The target is a pimeloyl-ACP methyl ester carboxylesterase from Mucilaginibacter. Its binding site spans helices and loops, where aromatic side chains lie alongside charged and polar ones. The binder is a miniprotein of 64 residues.

Target sequence: MFKKVFICFLVFLYSNRCTAQSNDFSYHWESINGVKIFYRTAGNPGNPVIVLLHGFPSSSVMYQGLMQLLKIDFFLIAPDYPGHGYSDVPSSENYPFTFDNISNSIDLLLNQLKIHKYSLFMQDYGAPVGFRLALKHPENITALIIQNGNAYMDGFPEAQDPNGELQQYWRDKNKKYETDWINYYRKASSVLPGQWNFSTAVNPDRHILDADIMLKPGRLELFMQLWFDYGNNVKSYPLWHQYLKKYQPPVLITWGKEDTFFTVPGALAYLKDVPKAEIHLLNGGHWAATENNTAEIAELILSFFKRNSIN

Starting binder sequence: MKIEDLPPGTLAEGMYLAFVIQRLYTNGNLDDLSDEEVREVLRRTRAITGNFSDEEIEELVRRK

The two are predicted to dock like this:
């Protein structure tokens, strides 16, 4: 009896190790036009694919908790954009930091990985990247999952005034705006973790990595280039609306209702072009998928895929 | 950093509001904030989002 139990225990451990390895996190660098792009994966490649597109000021690290909850049911891919997280930081002379170039780098990565059918999870800056992928390859897109990712001026109070400071900045760069923006983020990143006073329910790893990356020489200036380029996303909104109206993809919106950057009217505005969009306004903020709504968002994704028969 | 030092409509204000809101929803430590500072955060968030009735503000303050 004891000897037979010991043999069964060893076989069980061996079998579980093989199964766990097929679903475990994996970490990769892929060279795309001489720029090494880091990406993390989890889950079985035979499952439906979700590409997770990170927001400012973070990287794929923000998705580790969500990916942990989804890896049984999906194949998950979360890249770090050039200049972000663990990806290479090419010089601005060789790689202009624009959403067009970032989306092209991510598109080339997915093509090199032979991934041609996927849903997009898009948070914040992930929406401009994701909509560029969708416009370029509408046949690849199986669903859009949006977490506080803006596509309408209705949700963008800072940019709504055409004579406001941000709109003027996008038309006509000014050094004071850039200096104030950079100094703010440098100061905010320098006071971690004491200023942020982490909840025991919130994994601090994203916050610590984001702050460390922002404090690297030249990185805030790179991030400022993307904030300047964000004006081109706003100019592109009519094209994103035309895509939504024409293709009517399955859309799940999970939106932290306390977000002061991208407000609830932006979530609701998707109904103008996708009347069937499934919208959930959550008790949370701009980073709902990473912070206090991770489990809730994972369950909503599972139900959404089942309800819409998304493969 | 204190909410009274953060001009409304700035990026600095937005990040501070988001950080306090995160702690409120996750039962994070708020011992560094007075009741009135928490009220001001919630009122400023309401000015942008339309959320938080006066009753909700007082309930959240009572629970901190």

At the outset, the binder's first helix runs along the target's W181, Y184, Y185, W196, F261 and W287. Its second helix and the following loop rest against the target's K257, E258 and T260. Every structure and change in binding described here is a computed estimate, presumably reasonable but not measured.

## Arginine at position 17

The first mutation is L to R at position 17, in the first helix, where the leucine grazes the target's T260. Predicted binding is far weaker than for the starting design. The mutant cannot be placed reliably on the target, so its contacts are unknown. A long, charged side chain may fit poorly in the space that leucine occupies.

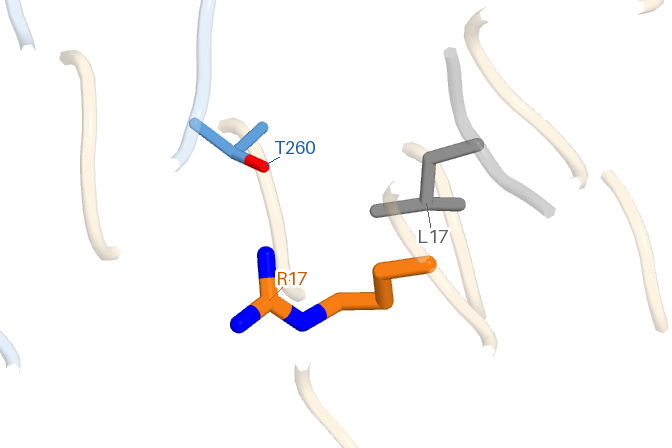
L to R at position 17 beside the target's T260, with the old side chain in gray, the new one in orange and target residues in blue. In every panel, a dashed line is a polar contact in that particular model; only those that persist from model to model count as bonds in the text.

## Valine at position 49

In the second helix, T to V at position 49 replaces a threonine lying against the target's E258 and T260. This mutant is expected to be a much weaker binder than the start, and its position on the target is uncertain. Valine has nearly the shape of threonine, with a methyl in place of the hydroxyl, which suggests that polarity matters here.

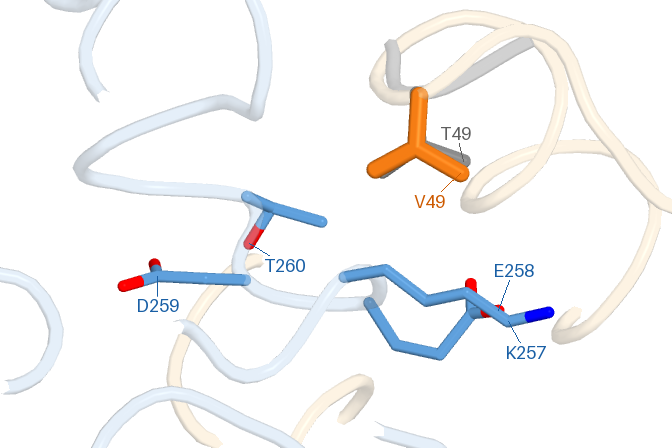
T to V at position 49, superimposed on the earlier design's pose, with the target's K257, E258, D259 and T260.

## Alanine at position 14

G to A at position 14 adds a methyl group where the first helix just brushes the target's T260 and F261. The mutant underperforms the starting design in silico. No dependable bound arrangement emerges, so there are no contacts to explain the loss.

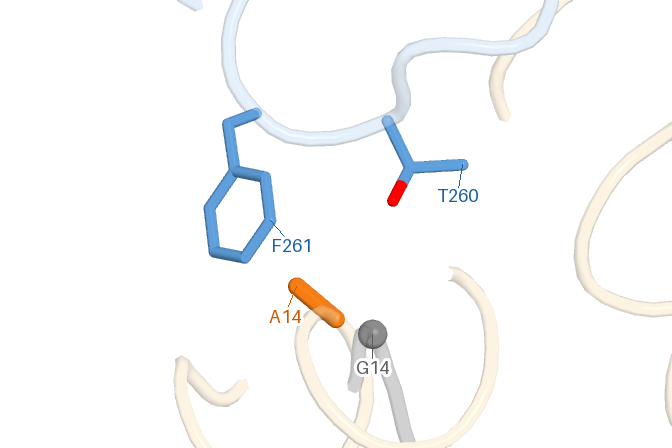
G to A at position 14, near the target's T260 and F261.

## Histidine at position 30

L to H at position 30 alters a binder loop residue that has no lasting contact with the target. The mutant is predicted to bind more tightly than the start and becomes the best design so far.

The histidine makes no lasting contact either. Elsewhere, the binder's M1 gains packing against the target's L192 and a backbone hydrogen bond to its Q195, while the binder's T26 loses a backbone bond to the target's S199. Any benefit is probably indirect, perhaps through the shape of the loop.

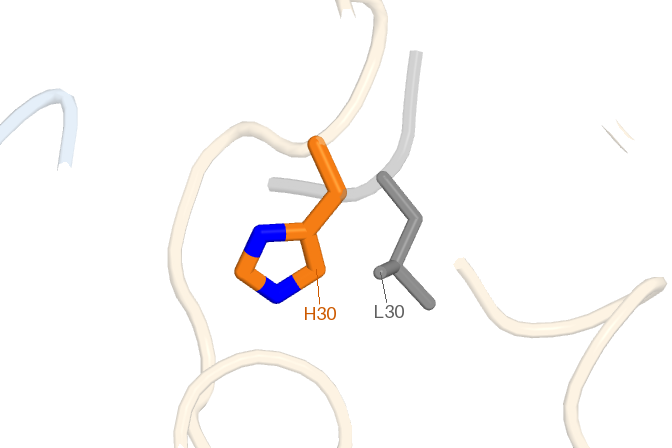
L to H at position 30, with no target residue near enough to be drawn.

## Leucine at position 18

A to L at position 18 enlarges a first-helix residue that sits against the target's W287. Compared with the best design so far, which now carries H30, predicted binding is much weaker. The mutant has no well-defined placement. A plausible reason is that alanine lets the helix approach the tryptophan closely, whereas leucine pushes it away.

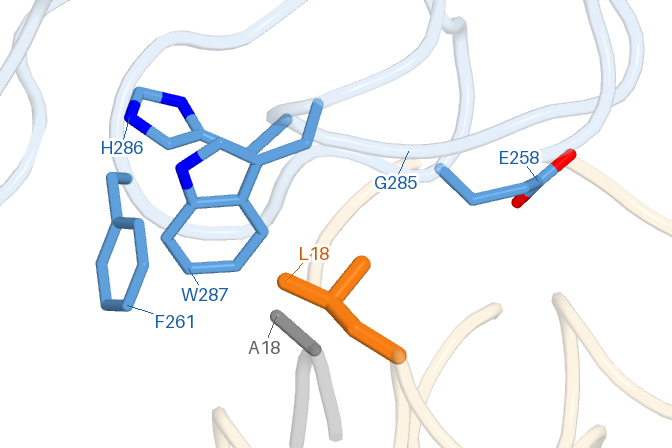
A to L at position 18, with the target's E258, F261, G285, H286 and W287.

## Glutamate at position 22

Q to E at position 22 exchanges an amide for a carboxylate where the first helix meets the target's W196 and E291. This mutant outperforms the best design so far in silico, and E22 is carried forward with H30.

The glutamate keeps both contacts, reaches the target's W287 and forms a salt bridge with its R206. That pairing probably outweighs the cost of placing a negative charge near the target's E291.

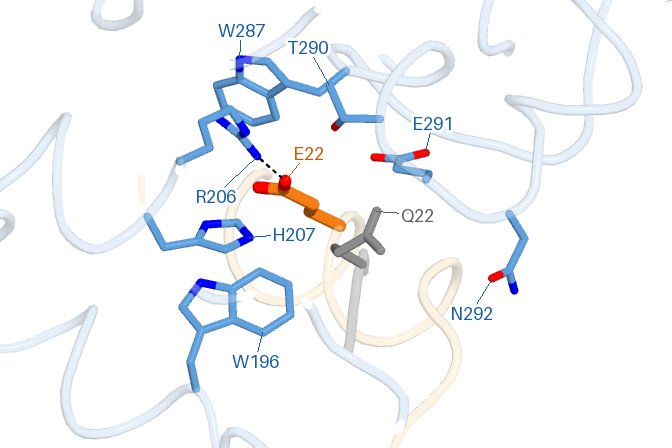
Q to E at position 22, among target residues including W196, R206, W287 and E291.

## Positions 11, 14 and 51

This mutant combines L to M at position 11, G to R at position 14 and N to T at position 51. In the first helix, the leucine touches the target's W181, Y184 and Y185, and the glycine skims its T260 and F261. The asparagine, in a loop, hydrogen-bonds to the target's E258 and K257 backbone. The combination is expected to be a stronger binder and becomes the best design so far.

The flexible methionine keeps leucine's aromatic neighbors and adds the target's Y177. The arginine lies against the target's F261 and hydrogen-bonds to its T260 backbone, so position 14 can hold a large residue despite the earlier result with alanine. The threonine retains a hydrogen bond to the target's E258 and touches its K257 without the backbone bond. No single mutation can be given the credit.

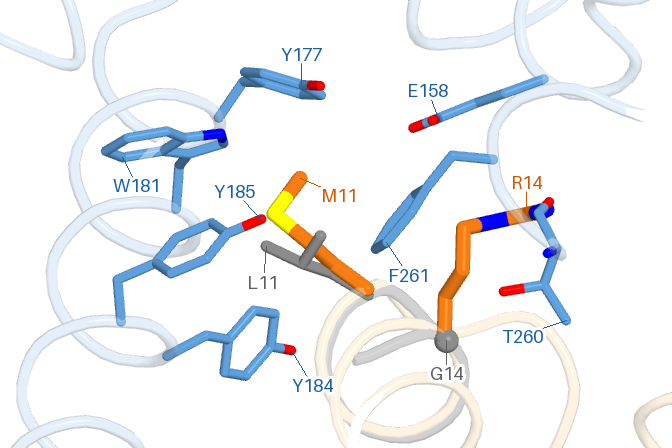
L to M at position 11 and G to R at position 14, with target residues including Y177, W181, Y184, Y185, T260 and F261.

## Glutamine at position 15

M to Q at position 15 places a polar group where the first helix touches the target's Y185 and A188. The mutant is predicted to bind more weakly than the best design so far. Glutamine hydrogen-bonds to the target's Y185 and meets its Y184 and F261, but leaves A188. The new bond may not repay the cost of stripping water from an amide among aromatic rings.

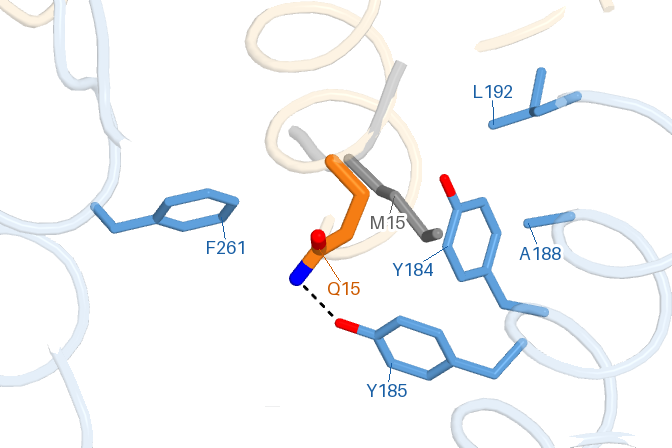
M to Q at position 15, with the target's Y184, Y185, A188, L192 and F261.

## Isoleucine at position 25

Y to I at position 25 changes the end of the first helix. The tyrosine spreads across the target's E258, N283, G284 and E291, while its backbone hydrogen-bonds to the target's N292. Predicted binding is far weaker than for the best design so far. Isoleucine retains only the G284 contact and a backbone bond to N292. A short, branched side chain probably cannot cover these loops as the flat ring does.

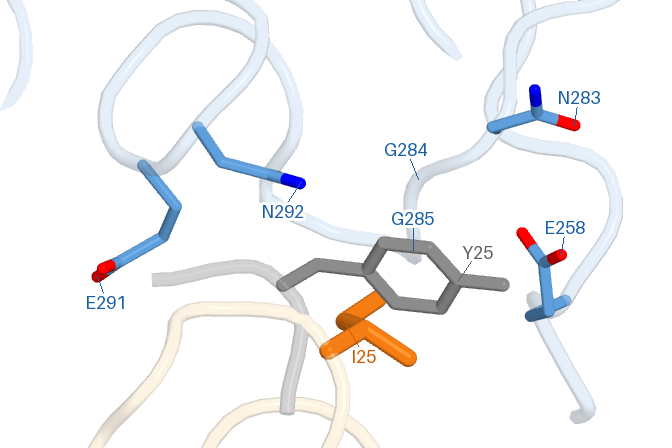
Y to I at position 25, with the target's E258, N283, G284, G285, E291 and N292.

## Serine at position 25

Y to S at position 25 replaces the same ring, lying across the same target loops, with a small polar side chain. The mutant underperforms the best design so far in silico, though less severely than the isoleucine mutant. Only a backbone hydrogen bond to the target's N292 remains at this position. Lost ring packing is again the likely cause, but the contacts do not explain why serine costs less.

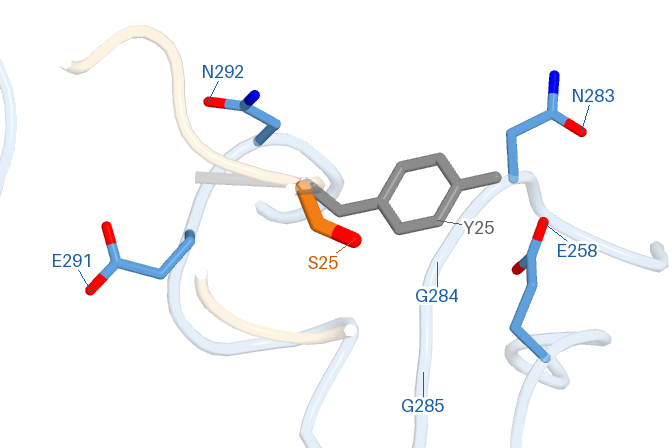
Y to S at position 25, facing the target's E258, N283, G284, G285, E291 and N292.

## Asparagine at position 16

Y to N at position 16 replaces a first-helix tyrosine that rests on the target's L192. The result is expected to be a much weaker binder than the best design so far. Asparagine only grazes the target's Y184, and the binder's M1 loses its hold on the target's A188, L192 and Q195. The ring may both cover the leucine and help position the binder's N-terminus.

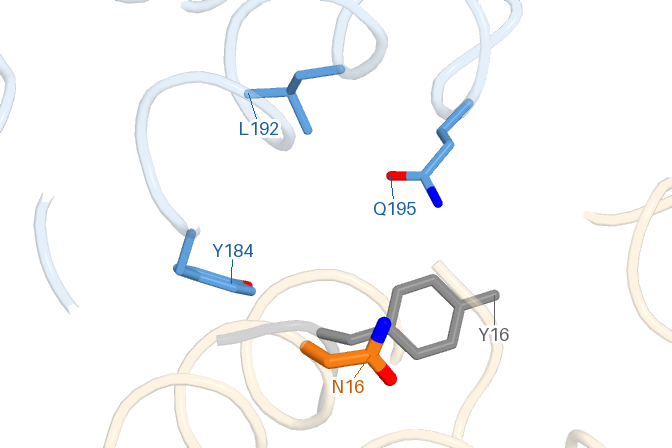
Y to N at position 16, with the target's Y184, L192 and Q195.

## Glutamine at position 23

R to Q at position 23 shortens a first-helix side chain that lies against the target's W196 and hydrogen-bonds to its Q195 backbone. Relative to the best design so far, predicted binding is weaker. Glutamine keeps the tryptophan contact but not the hydrogen bond, possibly because it lacks arginine's reach.

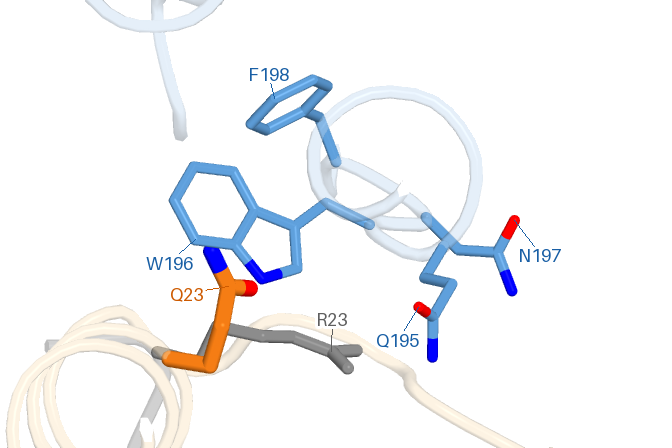
R to Q at position 23, with the target's Q195, W196, N197 and F198.

## Positions 22, 23 and 25

Here E to K at position 22 accompanies R to F at position 23 and Y to E at position 25. The original residues supply, respectively, the salt bridge to the target's R206, the bond to its Q195 backbone and the ring across its loops. The mutant underperforms the best design so far in silico by a wide margin.

The lysine sits near the target's positive R206, and the new glutamate near its negative E258 and E291. The phenylalanine touches the target's W196 but cannot replace arginine's hydrogen bond. Charge repulsion probably contributes, although the effects cannot be separated.

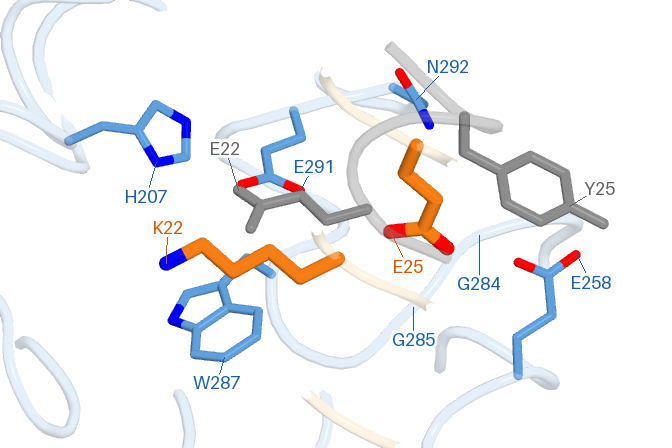
E to K at position 22 and Y to E at position 25, with target residues including H207, E258, W287 and E291.

## Positions 12, 19 and 22

This mutant carries A to M at position 12, F to W at position 19 and E to T at position 22, all in the first helix. The alanine touches the target's Y184, the phenylalanine meets its L192, Q195 and W196, and the glutamate pairs with its R206. The mutant is predicted to bind far more weakly than the best design so far.

Both enlarged side chains keep their partners without gaining others. Threonine hydrogen-bonds to the target's E291 but gives up R206 and W287. The missing salt bridge, the added bulk or both could be responsible.

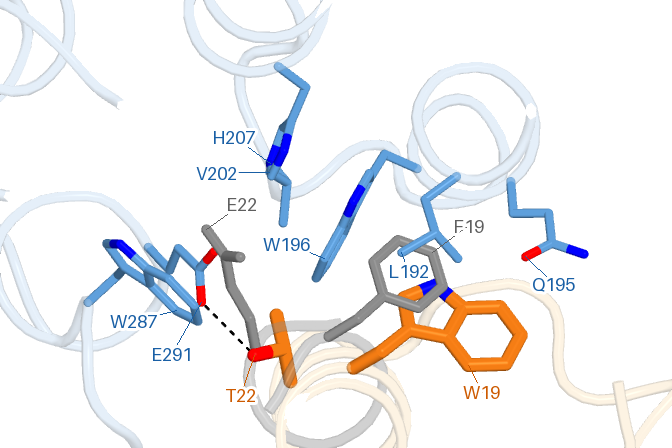
E to T at position 22 and F to W at position 19, with target residues including L192, Q195, W196, W287 and E291.

## Leucine at position 22

E to L at position 22 substitutes a nonpolar side chain for the glutamate, which pairs with the target's R206 and touches its W196, W287 and E291. Predicted binding is much weaker than for the best design so far. Leucine nestles among the target's W196, F198, E291 and N292, but forms no salt bridge, and the binder's R23 loses its bond to the target's Q195. Hydrophobic packing appears to be a poor substitute for a polar group between these charged target residues.

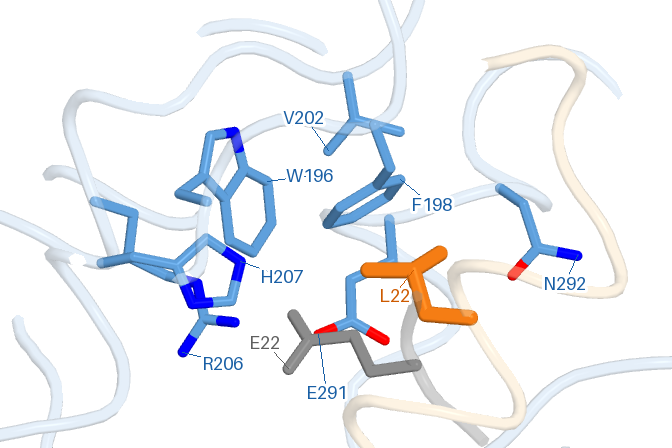
E to L at position 22, with target residues including W196, F198, R206, E291 and N292.

## Positions 23, 25 and 26

R to L at position 23 is combined with Y to E at position 25 and T to A at position 26. The arginine engages the target's Q195 and W196, and the tyrosine covers its loops around E258 and G284. The threonine, just past the first helix, touches the target's W196 and V202. This mutant is expected to be a far weaker binder than the best design so far.

Leucine keeps the target's W196 but loses the hydrogen bond, glutamate brings a like charge near its E258, and alanine scarcely reaches the surface. Each change may contribute.

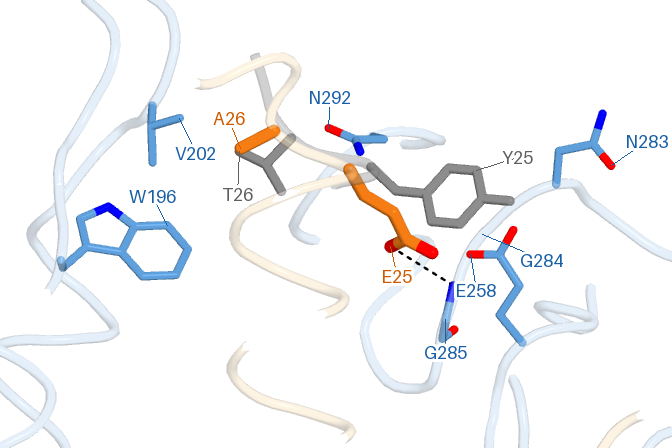
Y to E at position 25 and T to A at position 26, with target residues including W196, V202, E258 and G284.

## The resulting design

The best design overall is the mutant at positions 11, 14 and 51, which carries M11, R14 and T51 along with the earlier E22 and H30. It is predicted to bind much more tightly than the start, and its interface is modelled with confidence.

Final binder sequence: MKIEDLPPGTMAERMYLAFVIERLYTNGNHDDLSDEEVREVLRRTRAITGTFSDEEIEELVRRK

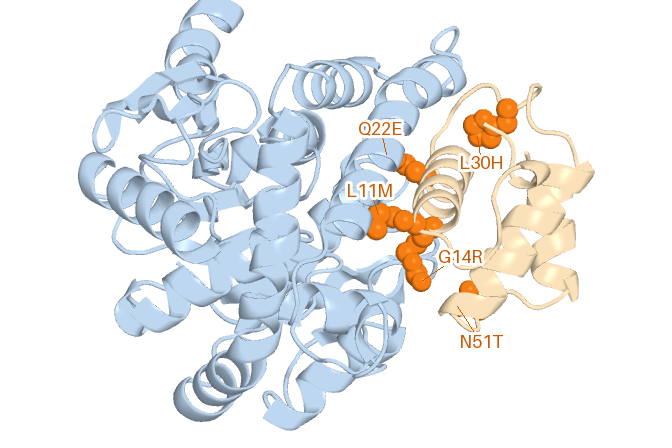
The whole final complex, with the target in pale blue, the binder in pale orange and the side chains that differ from the start as orange spheres.

## What the target asks of a binder

The predictions favor a helix that presents nonpolar side chains to the target's aromatic surface: methionines at binder positions 11 and 15, a small alanine at 18, and rings at 16 and 19. Further along, they favor glutamate at 22 to pair with the target's R206, arginine at 23 to reach its Q195 backbone, and tyrosine at 25 to cover its loops. Around the target's E258 and T260, the preferred binder has threonines at 49 and 51 and arginine at 14, although M11, R14 and T51 are supported only as a group.

The same predictions argue against arginine at binder position 17, leucine at 18, alanine at 14, glutamine at 15 and valine at 49. They also disfavor removing the rings at 16 and 25, giving up the salt bridge at 22, or placing an acid at 25 beside the target's glutamates.